Interviewer: The target is dihydrodipicolinate reductase from Rhodobacterales: MKLSGFLKALAVGITLTVPAMAQQVGRITSEEVFRAYALNRLWLADGGQVEIFADGRLRADWGGRILNAQWQWDAQRQMMCREGDFDGAARPYECQIISLTETGMSISRFEGRGPTFRFVEAVE

The starting nanobody, numbered sequentially along its chain, is: QVQLVESGGGSAQPGGSLRLSCAVSGSGASIYVIGWFRQAPGKQRELVARISVADGSTNYADSVKGRFTISRDNGWNTVYLQSNSLKPEDSAVYYCNVIAWNYPSGELEVYWGQGTQVTVSS

Folding the sequences together gives this model.
């Protein structure tokens, strides 16, 4: 059973919820959901932001260091994959797990084996 | 699953208003995001507005901020798009959509309505 965005503390056998942090709703496994949810929006993380464009461009700004990439959906992996340039250095092809969270989106690098970055959609 | 039916489209003069409605029905899914997209001839379908069921937060395309308002009834049976100060560039087919967790498949799925035409005279 999923619990909607609120901290719940239970005795032994605790289902932990993290206050003020997004709960994962579910992995995005299809290109159609990915395109409907993630594209052409400004996504904000601690220390950075990302935009993923319908035309295949991806741009992120991490403290003034810029990732410029091309993305595609890999249906067999059920992942978004991208390749490009980070602040002048090549950023090789890499597939990433994309999930919908209660407050936005998360991206897990290296096919889910690397760090997870959590984003909220920029408002107004 | 989820069925969506748009209504309220039609013709308007520049500066006019239209209220679009999206009737949401079905079963076997938990709805997380409801939105409005539009597609003009020769253009890609683009997000206009959306609302998160979890916290009620809304987001708008820059081109409609201050003019369009997304809202819903208490039961999430109908979602509305109040479209004020209409411009010829707002002419498009407007689609509502839903992103939901579909219990039988165990996946997030997107559902689309049939679309409703909005035409603003130039």

Designer: All structures and effects on binding here come from computation, not experiment.

Interviewer: What happens with alanine in place of Leu108 and proline in place of Val110, both in the binder's CDR3?

Designer: Leu108 rests against target Gly26 and Leu100, and Val110 against target Glu32 and Val33. The pair is predicted to destabilize the complex greatly, and no reliable pose emerges. Lost hydrophobic bulk or a backbone constrained by proline could be responsible.

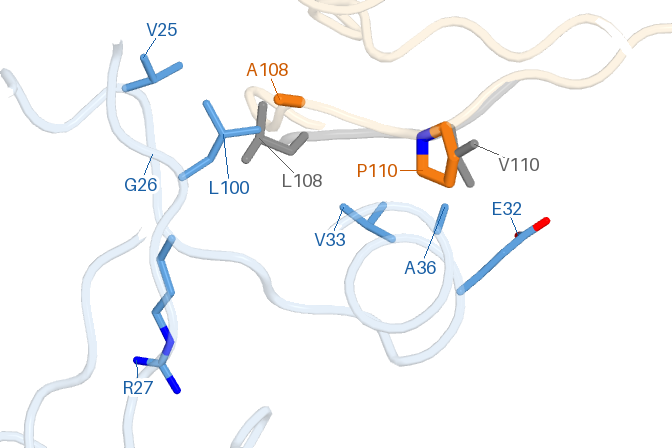
Alanine in place of Leu108 and proline in place of Val110, overlaid on the earlier pose near target Gly26, Glu32, Val33 and Leu100, with old side chains gray, new ones orange and target residues blue. Only one of the repeated predictions is pictured each time, with dashes for its possible hydrogen bonds; the description keeps to bonds found in a majority of the models.

Interviewer: How about histidine in place of Tyr32, in CDR1?

Designer: The tyrosine lies against target Val25. Predicted affinity rises, making this candidate the running best. His32 keeps that contact and adds target Leu100, so the smaller ring may fit better between them.

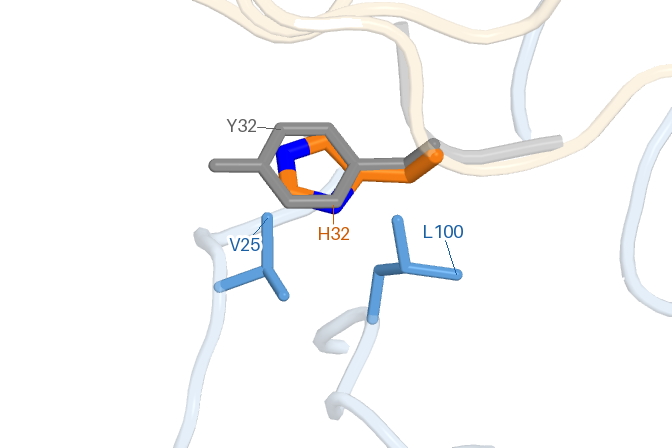
Histidine in place of Tyr32, with target Val25 and Leu100.

Interviewer: And isoleucine in place of Val33, with glutamine in place of Glu107?

Designer: Binder Val33 meets target Tyr37, while Glu107 in CDR3 hydrogen-bonds to target Thr29. Together the edits are expected to enhance affinity, and both carry forward. The partners stay the same, so the contacts don't explain the gain.

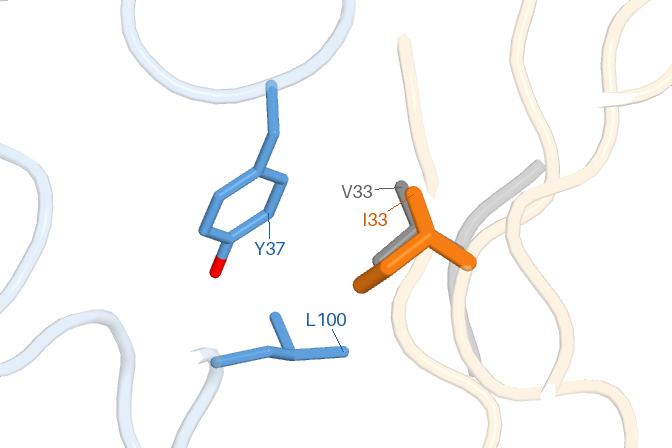
Isoleucine in place of Val33, with target Tyr37 and Leu100.

Interviewer: What about aspartate in place of His32 and leucine in place of Ile99?

Designer: His32 touches target Val25 and Leu100, and Ile99 in CDR3 leans on target Tyr37. Predicted affinity falls sharply, with no dependable placement for the binder. A charge beside two nonpolar side chains may be costly, though the leucine could also matter.

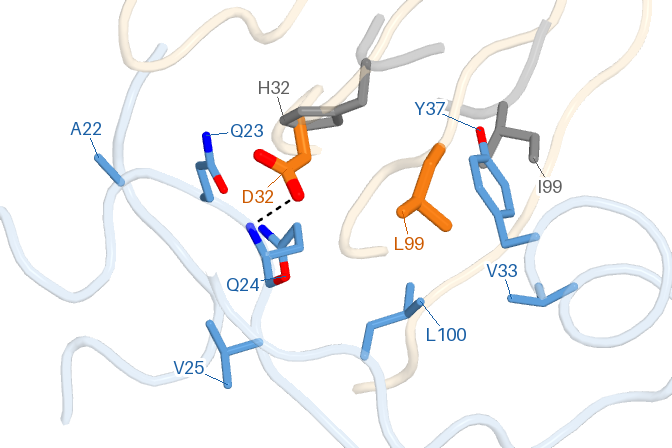
Aspartate in place of His32 and leucine in place of Ile99, near target Val25, Tyr37 and Leu100.

Interviewer: Suppose leucine in place of Ile99 comes with methionine in place of Leu108?

Designer: In the running best, Ile99 contacts target Tyr37, and Leu108 covers target Gly26, Ile28 and Leu100. This is predicted to be very harmful, and the pose is uncertain. Both candidates with Leu99 fare badly, hinting that isoleucine's branching matters, but neither isolates it.

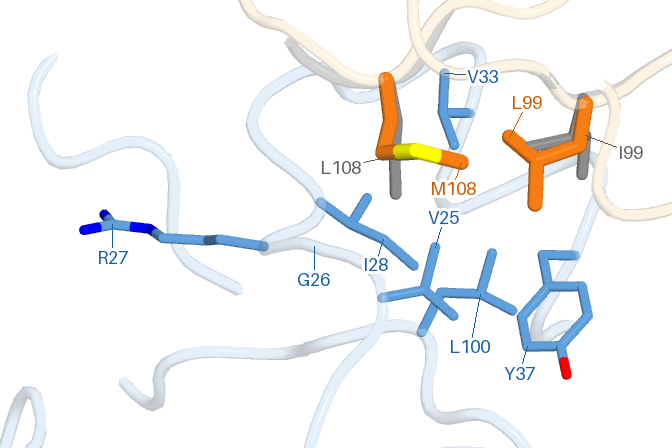
Leucine in place of Ile99 and methionine in place of Leu108, overlaid on the earlier pose near target Gly26, Ile28, Tyr37 and Leu100.

Interviewer: What of leucine in place of Arg50, in CDR2, and tyrosine in place of Val110?

Designer: Arg50 lies against target Tyr37, hydrogen-bonds to its backbone and forms a salt bridge with target Glu121, despite the like charge of target Arg41 nearby. Val110 sits on the target helix at Glu32 and Val33. The edits are expected to reduce affinity greatly, leaving no trustworthy pose. Leucine cannot make arginine's polar bonds, and tyrosine may crowd the helix.

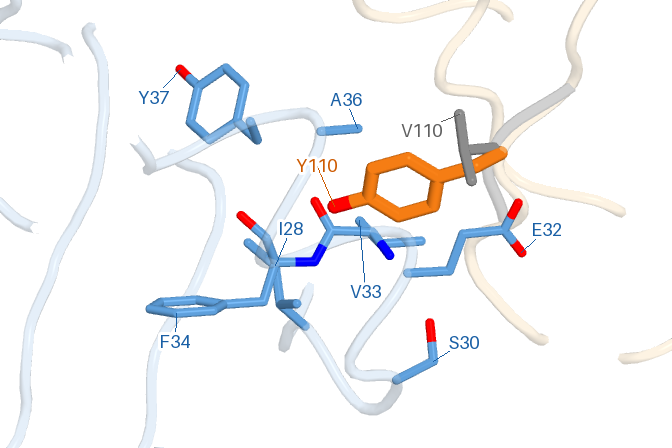
Tyrosine in place of Val110, overlaid on the earlier pose near target Glu32, Val33 and Ala36.

Interviewer: And glutamine in place of Arg50, alone?

Designer: That replaces the same links to target Tyr37 and Glu121, and is predicted to destabilize the complex severely. Gln50 hydrogen-bonds instead to target Arg41 and the backbone of target Ala36. Binder Ile99 gains contact with Ala36, but binder Leu47 and Tyr60 lose theirs with Arg41. Arginine's reach and salt bridge apparently outweigh any repulsion from Arg41.

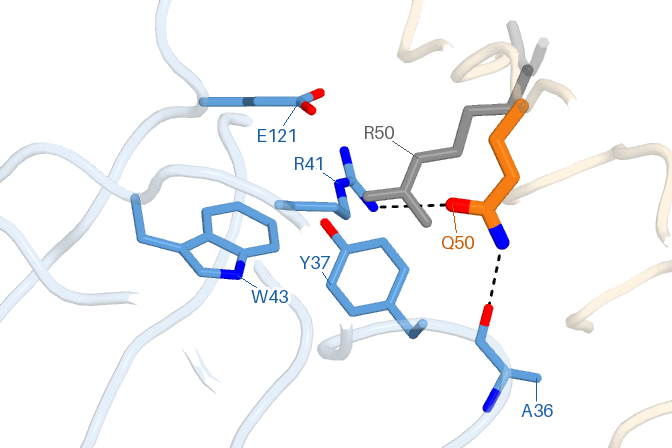
Glutamine in place of Arg50, with target Ala36, Tyr37, Arg41 and Glu121.

Interviewer: How does methionine in place of Glu109 fare with arginine in place of Val110?

Designer: Glu109 only grazes target Val33, while Val110 contacts both it and target Glu32. Predicted affinity falls steeply, and the binder's position is unresolved. Arginine might pair with Glu32 in principle, but may be too long here; methionine's share is unknown.

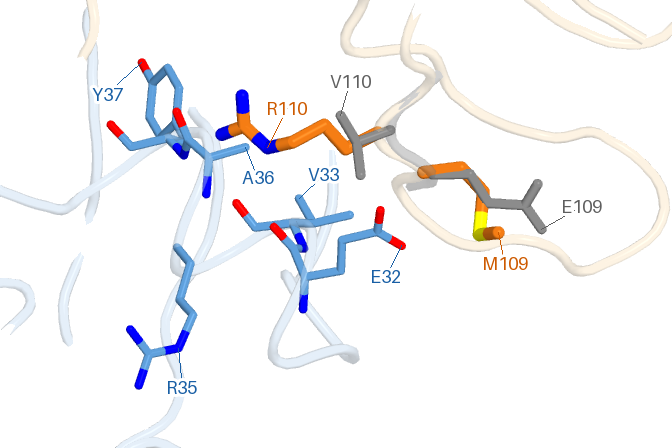
Methionine in place of Glu109 and arginine in place of Val110, overlaid on the earlier pose near target Glu32, Val33 and Arg35.

Interviewer: What about phenylalanine in place of Thr58, in CDR2, and alanine in place of Val110?

Designer: Thr58 has no stable partner, and Val110 has target Glu32 and Val33. The pair is predicted to be harmless but no advance, so neither is kept. Phe58 brushes target Val123, Ala110 retains only Glu32, and binder Ile99 picks up target Ala36. A small residue seems tolerable at 110, unless the other changes compensate.

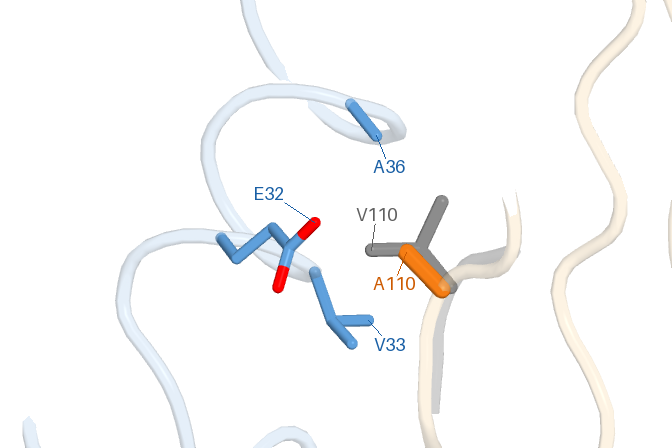
Alanine in place of Val110, with target Glu32, Val33 and Ala36.

Interviewer: And phenylalanine in place of His32, with tyrosine in place of Arg50?

Designer: His32 adjoins target Val25 and Leu100, and Arg50 engages target Tyr37 and Glu121. A large drop in affinity is expected, and no convincing pose is found. Losing the salt bridge may suffice, as glutamine suggests, so Phe32 cannot be judged.

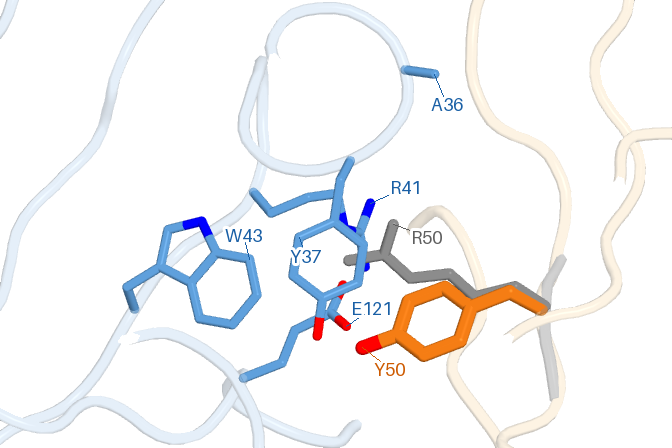
Tyrosine in place of Arg50, overlaid on the earlier pose near target Tyr37, Arg41 and Glu121.

Interviewer: What does asparagine in place of Gly28 do in CDR1?

Designer: The glycine makes no lasting contact with the target. Predicted affinity holds about level, and the edit is not kept. Asn28 also stays clear, which probably explains this, although binder Lys65 gains a salt bridge with target Glu124.

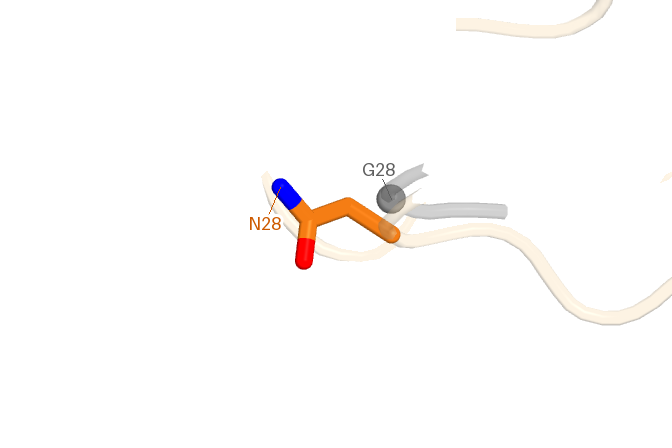
Asparagine in place of Gly28, with no target residue near enough to draw.

Interviewer: How about leucine in place of Ala54, in CDR2, and tryptophan in place of Leu108?

Designer: Ala54 skims target Glu102, while Leu108 lies over target Gly26, Ile28 and Leu100. The combination is predicted to be very harmful. Leu54 meets target Gln23, and Trp108 adds target Gln24, Val33 and a hydrogen bond to the Gly26 backbone. Binder Ile99 gains target Ala36, but the pose shifts and binder His32 loses target Val25. The added bulk may displace the nanobody.

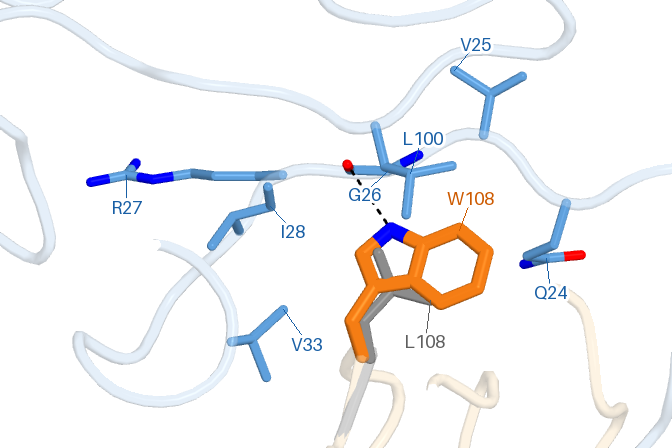
Tryptophan in place of Leu108, with the old binder overlaid on the new pose near target Gln24, Gly26, Ile28, Val33 and Leu100.

Interviewer: What happens with lysine in place of Ser30, in CDR1, and arginine in place of Ser52, in CDR2?

Designer: Neither serine touches the target consistently. The edits are predicted to stabilize the complex, and both enter the running best. Arg52 hydrogen-bonds to target Tyr37, rests on target Thr103 and forms a salt bridge with target Glu121, while binder Ile99 gains target Ala36. Lys30 finds no steady partner, so arginine is the likelier contributor, though it is not isolated.

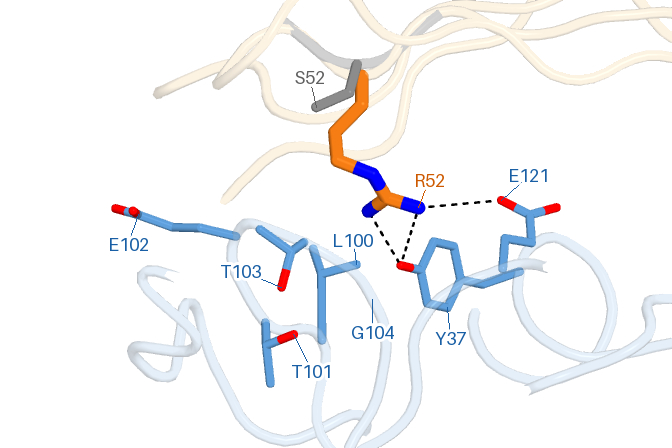
Arginine in place of Ser52, with target Tyr37, Thr103 and Glu121.

Interviewer: And isoleucine in place of Arg52, with asparagine in place of Gln107?

Designer: Arg52 reaches target Tyr37, Thr103 and Glu121, and Gln107 hydrogen-bonds to target Thr29. Predicted affinity falls. Asn107 keeps its bond, but Ile52 merely brushes target Glu102 and Thr103, pointing to arginine's lost polar bonds as the probable cause.

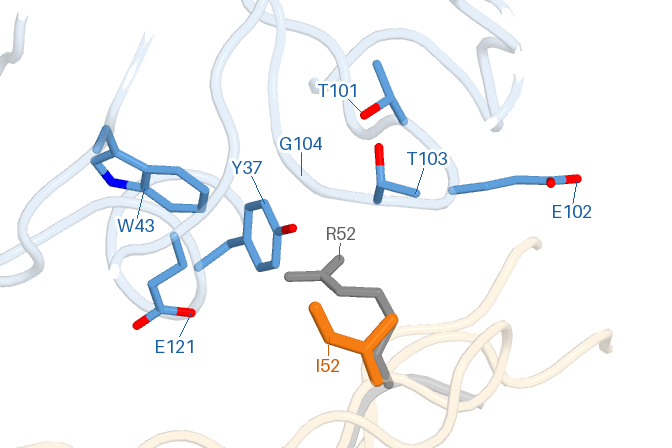
Isoleucine in place of Arg52, with target Tyr37, Glu102, Thr103 and Glu121.

Interviewer: What about serine in place of Arg52 and glutamine in place of Val110?

Designer: Arg52 has those same three partners, and Val110 meets target Glu32 and Val33. This candidate is expected to reduce affinity greatly. Ser52 only grazes target Glu102, which binder Ala54 now contacts. Gln110 keeps valine's partners, but binder Ile99 loses target Ala36, and binder Trp112 loses its hydrogen bond to target Glu32. Since earlier designs tolerate Ser52, glutamine may add to the cost by disturbing the fit along the helix.

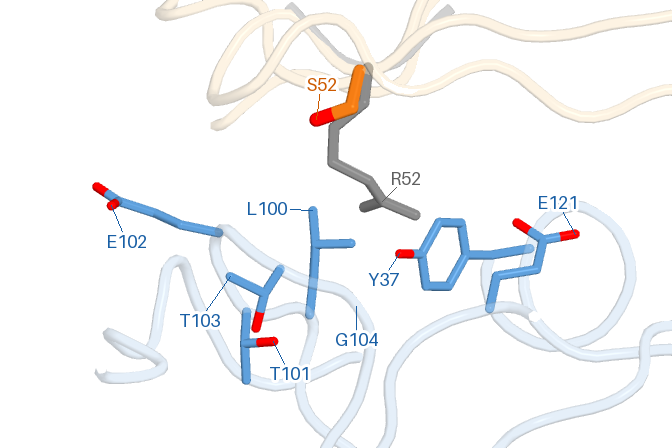
Serine in place of Arg52, with target Tyr37, Glu102, Thr103 and Glu121.

Interviewer: Which design is best overall?

Designer: The one carrying Lys30, His32, Ile33, Arg52 and Gln107. Its predicted affinity is far above the start's, and its interface is modelled with confidence. Its sequence is: QVQLVESGGGSAQPGGSLRLSCAVSGSGAKIHIIGWFRQAPGKQRELVARIRVADGSTNYADSVKGRFTISRDNGWNTVYLQSNSLKPEDSAVYYCNVIAWNYPSGQLEVYWGQGTQVTVSS

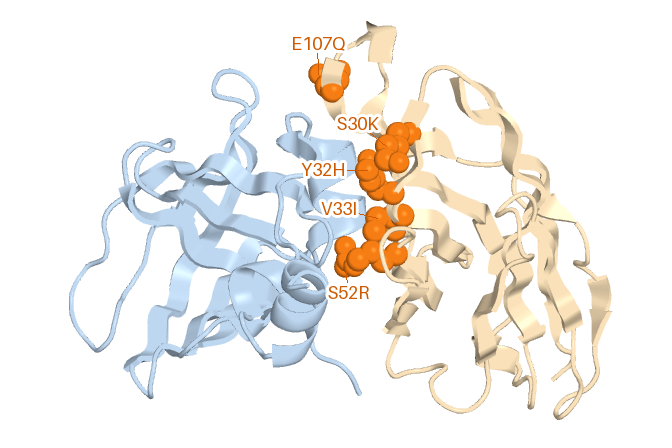
The final complex, with the target pale blue, the binder pale orange and side chains that differ from the start as orange spheres.

Interviewer: What does this target want from a binder?

Designer: The predictions favor arginines at binder positions 50 and 52, both reaching target Tyr37 and Glu121, with binder Asn59 also bonding to Glu121. They favor branched hydrophobic residues, binder Ile33 and Ile99, against Tyr37. Binder His32 and Leu108 supply moderately sized side chains around target Leu100, and binder Gln107 offers a polar partner for target Thr29. Along the target helix, a compact residue at binder position 110 is preferred, with binder Trp112 bonding to target Glu32.

The clearest thing to avoid is replacing Arg50. With less certainty, because the edits come in pairs, the predictions also disfavor losing Arg52, a negative charge at binder position 32, leucine at 99, a different size or shape at 108, and proline or larger side chains at 110.